# Swapping side chains on a minibinder against PurQ

The target was phosphoribosylformylglycinamidine synthase subunit PurQ from Chelativorans sp.

Target sequence: MKSAVIQLPGLNRDRDMIAALTKISGQAPVTVWQTETELPEVDLIVIPGGFSYGDYLRCGAIAARMPVMKAVAEKAAKGVLVIGVCNGFQILLEAGLLPGALMRNASLKFVCREVKLQVANANTAFTRAYAPGQIIRCPVAHHDGNFFAAPETLARIEGEGQVAFRYAEGTNPNGSINDIAGIVNGAGNVLGLMPHPENLVEAAHGGTDGRALFESVLGRAA

Starting minibinder: RKISEEEFQEVILIKVAVASLSDSLEEKVKIIEDMAEYLKDRYELTEDQLENLEEVVDFAERYGFN

In silico complex, binder last:
Amino acid sequence: MKSAVIQLPGLNRDRDMIAALTKISGQAPVTVWQTETELPEVDLIVIPGGFSYGDYLRCGAIAARMPVMKAVAEKAAKGVLVIGVCNGFQILLEAGLLPGALMRNASLKFVCREVKLQVANANTAFTRAYAPGQIIRCPVAHHDGNFFAAPETLARIEGEGQVAFRYAEGTNPNGSINDIAGIVNGAGNVLGLMPHPENLVEAAHGGTDGRALFESVLGRAA
Amino acid sequence: RKISEEEFQEVILIKVAVASLSDSLEEKVKIIEDMAEYLKDRYELTEDQLENLEEVVDFAERYGFN
Repeated sequence: MKSAVIQLPGLNRDRDMIAALTKISGQAPVTVWQTETELPEVDLIVIPGGFSYGDYLRCGAIAARMPVMKAVAEKAAKGVLVIGVCNGFQILLEAGLLPGALMRNASLKFVCREVKLQVANANTAFTRAYAPGQIIRCPVAHHDGNFFAAPETLARIEGEGQVAFRYAEGTNPNGSINDIAGIVNGAGNVLGLMPHPENLVEAAHGGTDGRALFESVLGRAA
Repeated sequence: RKISEEEFQEVILIKVAVASLSDSLEEKVKIIEDMAEYLKDRYELTEDQLENLEEVVDFAERYGFN
């Protein structure tokens, strides 16, 4: 499976993502810089997370307007798989590739801990290696992870099976509406999520609950 | 003396960003631990702020903000 990892300002949490893609697919991703106007032929595009200095909301909005994001949108429109994690999820929302918005955590605090997720839809390209309703552990680390959507948008997301993951067992860390932790677009080829599955893909991480996400994607490309 | 929640969170975010760029887990953890000691020494932190720092230190040790 060929993959690309997008490099945008502040996306400095790419190490575990690159390691996970390399180990699980057997092929290292291509790094694509923010100023590139074209992407190579790949099966998967990943926008990783990151920690930026200063105004976090402004960084995501700026990143969504970079030339590389037009290329990502064009590939997504042709059915290429796209994942945005944490800050990458924010970028996908700002670019209009996913519905809704992320806001400051309800507690106004940086949260970093393991949460529980329910696989709310196991019939997506990103979740088919999980059992329906499976509960998994997954770490979060963010300040702006509070998902929100207007009532009509939320009704569509819920009614059309676009929620891939929910925070479970009272572990919602940020105030996201309906415990939504991750969503797919209407076509089912773009995933955005706040938790970091790449941090739990091998036993040395203390668990492998994130691995099935990457196996789901790999099975599609096969 | 006290630190505003806004300033407190900004220090955490800056140090987490610096730690994420470091090459080794040992160095990442040191950056975060030094931040926590500095804040506790300089300011009268609330219980919530102390708990938040403990969480950041524990997370750095487990995941390294990679």

Every structure and every verdict on binding here came from a computed prediction, with nothing measured.

1. The first mutant carried Asn52Tyr in the binder's third helix, where asparagine hydrogen-bonded to the backbone of target Phe110. Predicted binding hardly moved, and the starting design remained the incumbent, the best design so far. Tyrosine kept the bond and added packing against Phe110, but the binder's first helix lost contacts with target Phe51, Tyr53 and Phe110, which may have cancelled the gain.

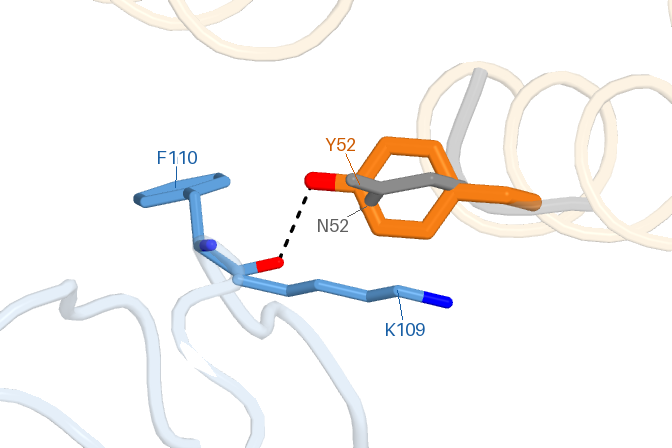
Asn52Tyr beside target Lys109 and Phe110, with the old side chain gray, the new one orange and target residues blue. Each close-up shows one of several predicted models, with close polar atoms joined by dashes; some don't hold up in repeat predictions, and the text doesn't count them.

2. Gln9Leu changed a first-helix glutamine that lay against target Lys109 and hydrogen-bonded to the backbone of Phe110. The mutant was expected to be a weaker binder and was dropped. Leucine touched Phe110 but kept neither original contact, and hydrogen bonds to target Arg15 and Cys112 shifted or vanished. It probably gave back too little packing for what it surrendered.

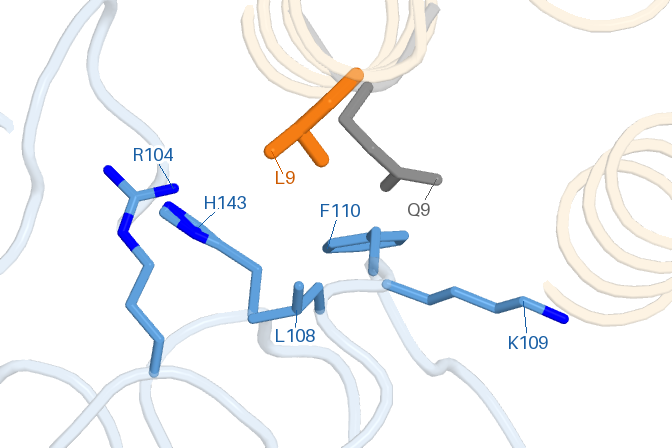
Gln9Leu with target Arg104, Leu108, Lys109, Phe110 and His143.

3. Asn66Gln lengthened the binder's last residue, which rested on target Asp16 and shared a backbone-to-backbone hydrogen bond with it. The swap was computed to be neutral and was not kept. Glutamine preserved that bond and formed another with target Arg15, while binder Leu21 and Ser22 lost theirs to the same arginine, suggesting an even trade.

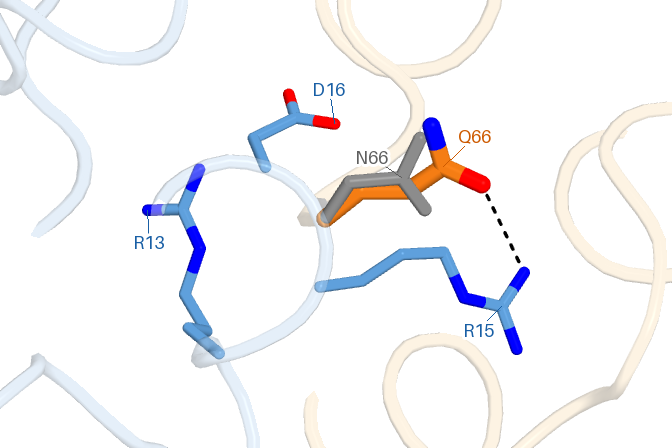
Asn66Gln near target Arg13, Arg15 and Asp16.

4. In the third helix, Asp48Tyr replaced an aspartate that only grazed target Lys109. This was computed to be slightly unfavorable, so the incumbent stayed. Tyrosine made no better contact with the lysine. Removing a negative charge near a positive one may have cost a little, though the contacts gave no clear explanation.

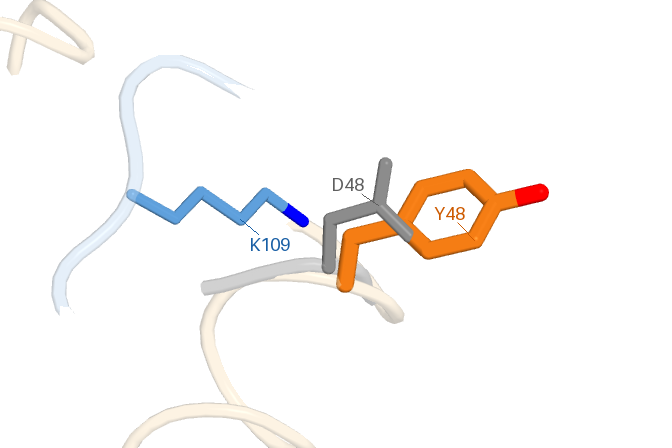
Asp48Tyr and target Lys109.

5. Leu13Asn, Ala17Glu and Glu55Trp came together. In the first helix, Leu13 had packed against target Phe110 and His143, and Ala17 against target Phe51. In the third, Glu55 had touched target Cys112 and Arg113, bonding to the former's backbone and forming a salt bridge with the latter. The mutant was expected to be a far weaker binder and was discarded. It could not be placed reliably on the target. Polar groups facing aromatic rings and a lost salt bridge were plausible causes, but no swap could be singled out.

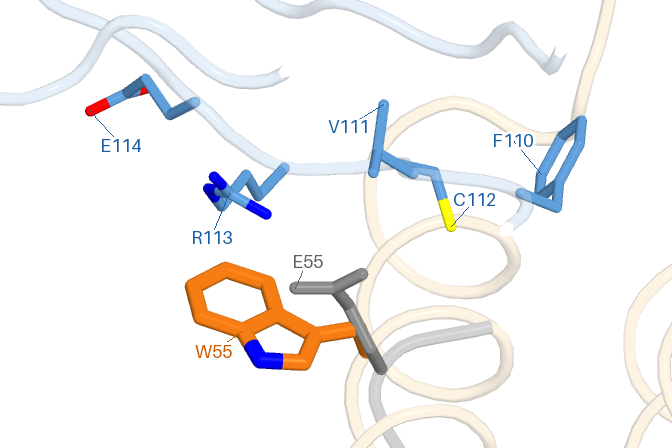
Glu55Trp with the target stretch from Phe110 to Glu114.

6. Ser4Thr altered a loop residue near the binder's N terminus that had no consistent contact with the target. The prediction was essentially unchanged, and serine stayed. Threonine also sat clear of the target, so its extra methyl group presumably had nothing to pack against.

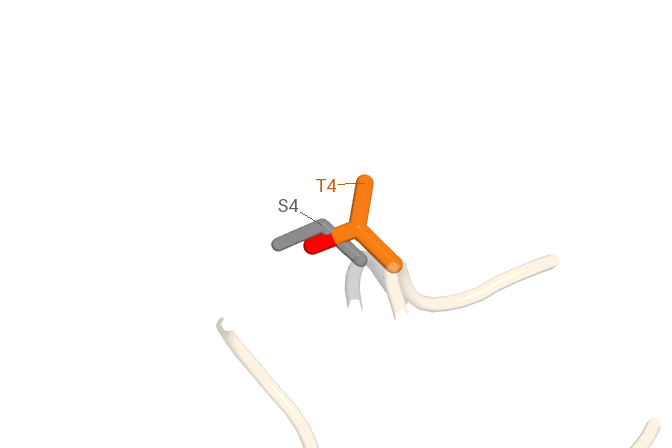
Ser4Thr, with no target residue near enough to draw.

7. Gln9Tyr returned to the glutamine that touched target Lys109 and bonded to the Phe110 backbone. Expected to bind about as well as the incumbent, this mutant was not adopted. The hydrogen bond disappeared, but the ring lay against target Lys109, Phe110 and His143. That broader packing may have repaid a loss that leucine could not.

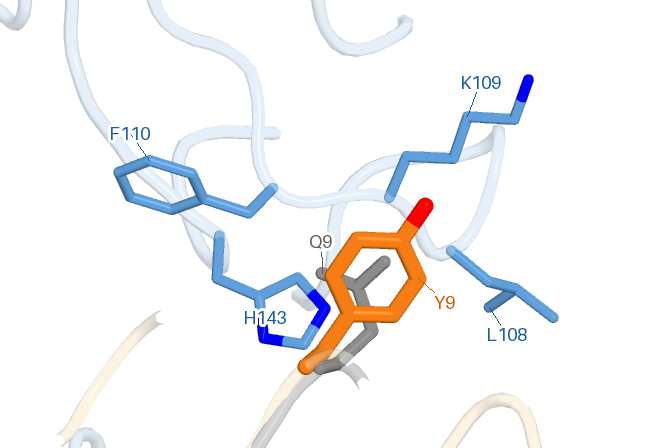
Gln9Tyr among target Leu108, Lys109, Phe110 and His143.

8. The next mutant combined Lys28Tyr, Val56Tyr and Phe65Trp. Lys28, in the second helix, had sat near the like charge of target Arg15. Val56, in the third, had touched target Phe110 and Cys112, while Phe65 in the binder's tail had touched both of those plus target Phe51 and Ala141. The combination was computed to be highly unfavorable and was dropped. No trustworthy bound arrangement emerged. Larger rings at 56 and 65 may have overfilled a snug site, though the swaps were not tested separately.

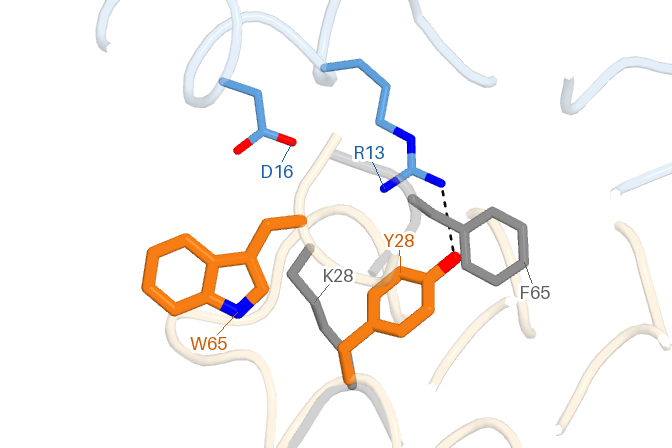
Phe65Trp and Lys28Tyr with target Arg13 and Asp16, the old binder overlaid on the new pose.

9. Phe59Tyr added a hydroxyl to a third-helix ring nestled among target Cys112, Arg113, Pro139, Val140 and Ala141. The mutant was expected to be a slightly stronger binder and became the incumbent. Tyrosine kept the same neighbors and showed no new hydrogen bond. Its hydroxyl may have suited nearby backbone groups, but the contacts alone did not explain the gain.

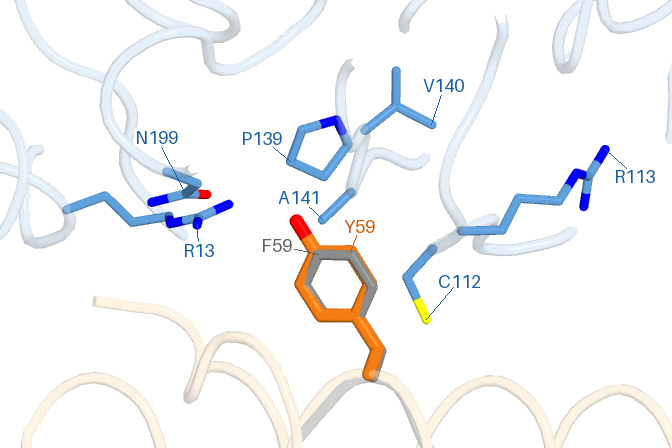
Phe59Tyr amid target Arg13, Cys112, Arg113, Pro139, Val140, Ala141 and Asn199.

10. Ser22Val fell in the loop after the first helix, where the serine's backbone hydrogen-bonded to target Arg15. Computed binding held level, and the swap was left out. Valine merely brushed Arg15, while binder Glu10 gained a hydrogen bond to target Tyr53. Small gains and losses apparently balanced.

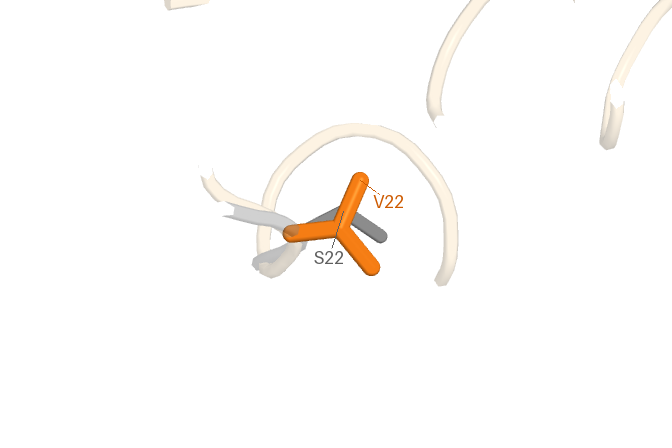
Ser22Val, with no target residue within drawing range.

11. Val18Glu put a charge on a first-helix position that had no lasting contact with the target. It was computed to be slightly favorable and joined Tyr59 in the incumbent. Glutamate only skimmed target Tyr53, while binder Ser20 gained a hydrogen bond to the backbone of target Asn12. The benefit may have been indirect, since glutamate generally suits a helix better than valine does.

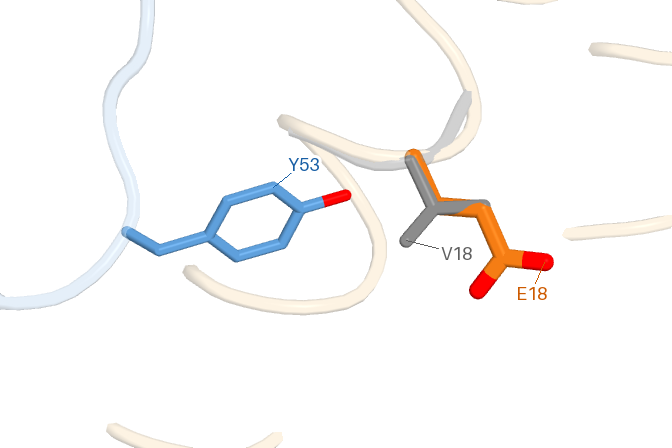
Val18Glu and target Tyr53.

12. Ser22Val was tried again, now alongside Glu18, with the serine's backbone still bonded to target Arg15. The swap made no appreciable difference to predicted binding and was not retained. Valine again lost the bond, but binder Asp23 picked up a backbone hydrogen bond and packing with Arg15, which probably compensated.

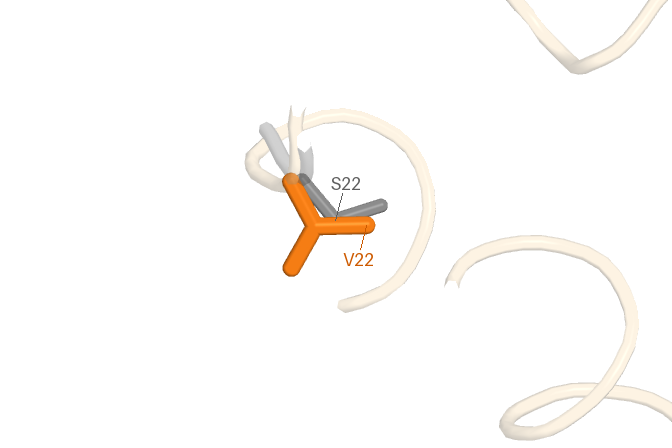
Ser22Val, shown without target residues because none lay close enough.

13. Ser22Val, Ala36Val and Asn52Gln arrived as a set. Ser22 had its backbone bond to target Arg15, Ala36 in the second helix had no regular target contact, and Asn52 bonded to the backbone of target Phe110. Expected to be a stronger binder, this mutant took over as incumbent with all three swaps. Val22 scarcely reached Arg15, Val36 stayed off the interface, and Gln52 kept the bond to Phe110. Elsewhere, binder Tyr59 gained a hydrogen bond to the backbone of target Val140 and binder Tyr63 gained packing with target Leu200, while some other contacts lapsed. The third helix may have settled differently. Ser22Val alone had been neutral, so the gain presumably needed at least one of the other swaps.

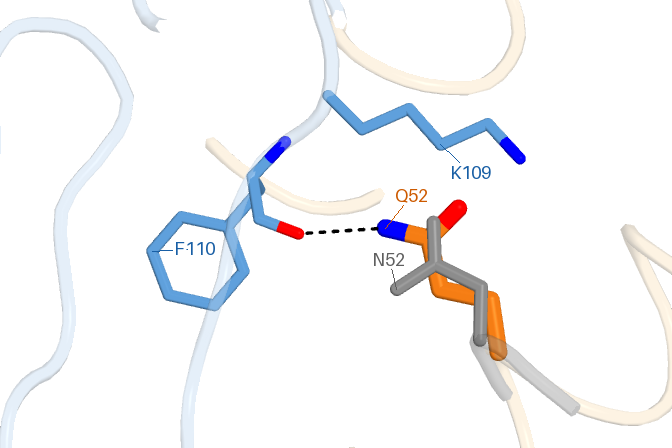
Asn52Gln beside target Lys109 and Phe110.

14. Val16Leu, Val56Phe and Tyr63Asp spanned the first and third helices. Val16 had lain against target Phe51 and Phe110, and Val56 against target Cys112. Tyr63 had hydrogen-bonded to target Glu114 and touched Pro139, Asn199 and Leu200. The set was computed to be strongly unfavorable, and the incumbent stood. The modelled complex was too uncertain to reveal new contacts. Crowding at 16 or 56 could have contributed, as could trading a ring for a negative charge near target Glu114.

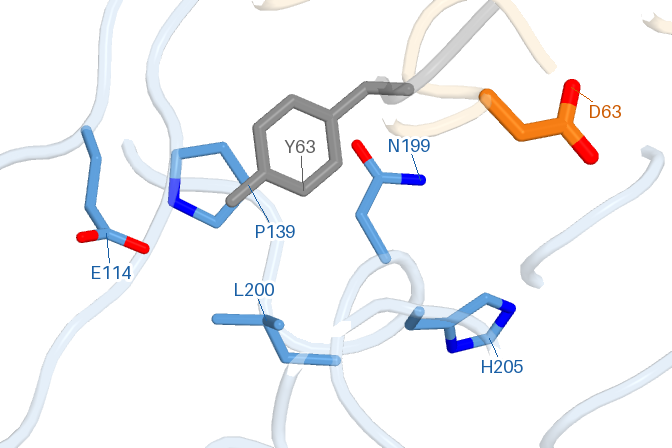
Tyr63Asp with target Glu114, Pro139, Asn199, Leu200 and His205.

15. Glu47Asp shortened an acidic third-helix residue that made no persistent target contact. The mutant was expected to be neither a stronger nor a weaker binder, so glutamate remained. Aspartate likewise stayed off the interface, and keeping the same charge there probably left little for the target to sense.

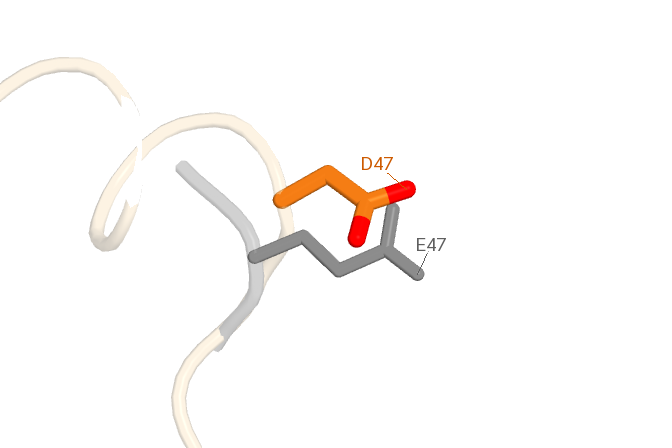
Glu47Asp, with the target too distant to be drawn.

16. Ser20Asn changed a first-helix serine that hydrogen-bonded to target Asn12 and leaned on Phe51. The computed result was a tie, and the incumbent was kept. Asparagine preserved those contacts and added hydrogen bonds to the Asn12 backbone and, through its own backbone, to target Arg15. Binder Ala17, Leu21 and Tyr63 each lost some packing, however, which may have offset the new bonds.

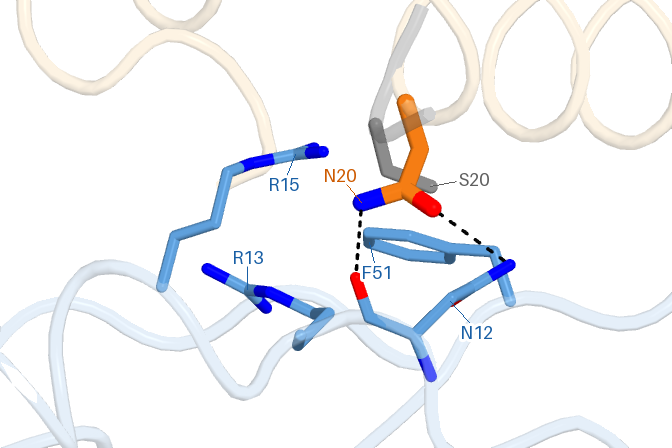
Ser20Asn near target Asn12, Arg13, Arg15 and Phe51.

17. Glu5Asp, Tyr63Ile and Asn66Asp were made together. First-helix Glu5 had just reached target Lys109, Tyr63 had bonded to target Glu114 and touched Pro139, Asn199 and Leu200, and Asn66 had held target Asp16. Overall the swaps were computed to be neutral, and none was carried forward. Asp5 left the interface, while Ile63 kept only Pro139 and Asn199. Asp66 hydrogen-bonded to the target backbone from Asp14 to Asp16, though it sat near the like charges of both aspartates. Gains at the tail may have balanced losses at 63.

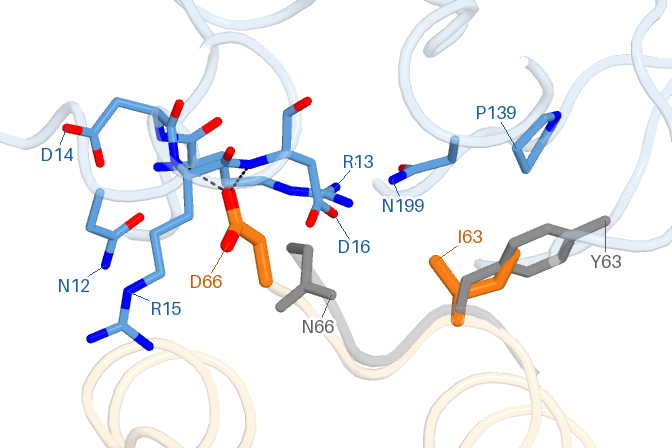
Asn66Asp and Tyr63Ile with target Asn12 through Asp16, Pro139 and Asn199.

18. Ser20His put a ring in place of the serine that bonded to target Asn12 and touched Phe51. This mutant was expected to be a weaker binder and was set aside. Histidine made the same contacts as asparagine had and also pressed against target Arg13. Meanwhile, binder Phe65 lost target Ala141, and binder Asn66 lost its backbone pairing with target Asp16. The bulkier side chain may have dislodged the binder's tail.

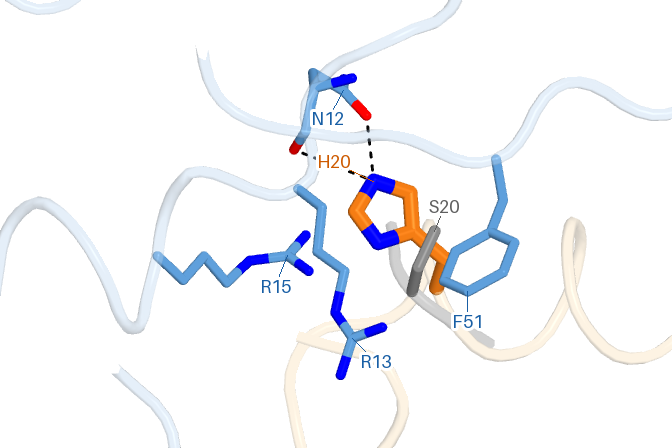
Ser20His near target Asn12, Arg13, Arg15 and Phe51.

The best design overall was mutant 13, carrying Val18Glu, Ser22Val, Ala36Val, Asn52Gln and Phe59Tyr. It was expected to be a far stronger binder than the starting design, although confidence in its modelled interface was only moderate.

Final sequence: RKISEEEFQEVILIKVAEASLVDSLEEKVKIIEDMVEYLKDRYELTEDQLEQLEEVVDYAERYGFN

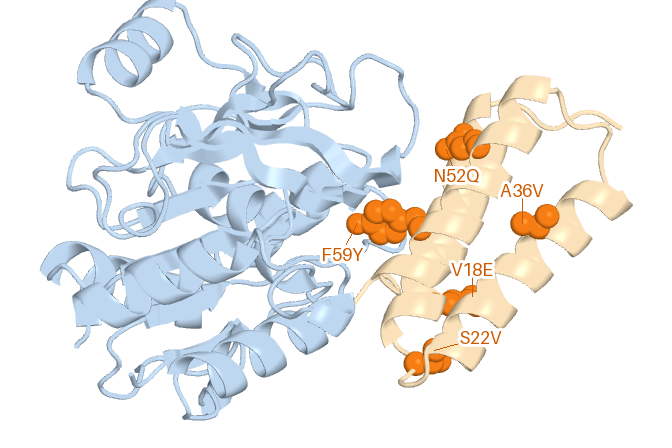
The whole final complex, with the target pale blue, the binder pale orange and side chains that differ from the start as orange spheres.

The predictions favored a binder that covered target Phe51 and Phe110 with nonpolar side chains, supplied here by Ile12, Leu13, Val16, Ala17 and Phe65, with Val56 on nearby target Cys112. At binder position 59, tyrosine was slightly preferred to phenylalanine against target Cys112, Arg113 and Pro139 through Ala141. Binder Tyr63 extended the packing toward target Leu200, and isoleucine there was tolerated in one combination.

Around that core, the favored design kept polar partners. Binder Gln9 and Gln52 bonded to the backbone of target Phe110, and tyrosine was an acceptable substitute at either position. Binder Asp23, Glu55 and Arg62 formed salt bridges with target Arg15, Arg113 and Glu114, respectively. A small polar residue at binder position 20 suited target Asn12, and the tail's backbone paired with target Asp16. Glutamate at binder position 18 helped slightly from the edge.

The predictions argued against leucine at binder position 9, histidine at 20 and, mildly, tyrosine at 48. The largest computed losses came from combined swaps that put bulkier or polar side chains into the packed core, including both sets with an aromatic residue at 56, although no single swap could be blamed.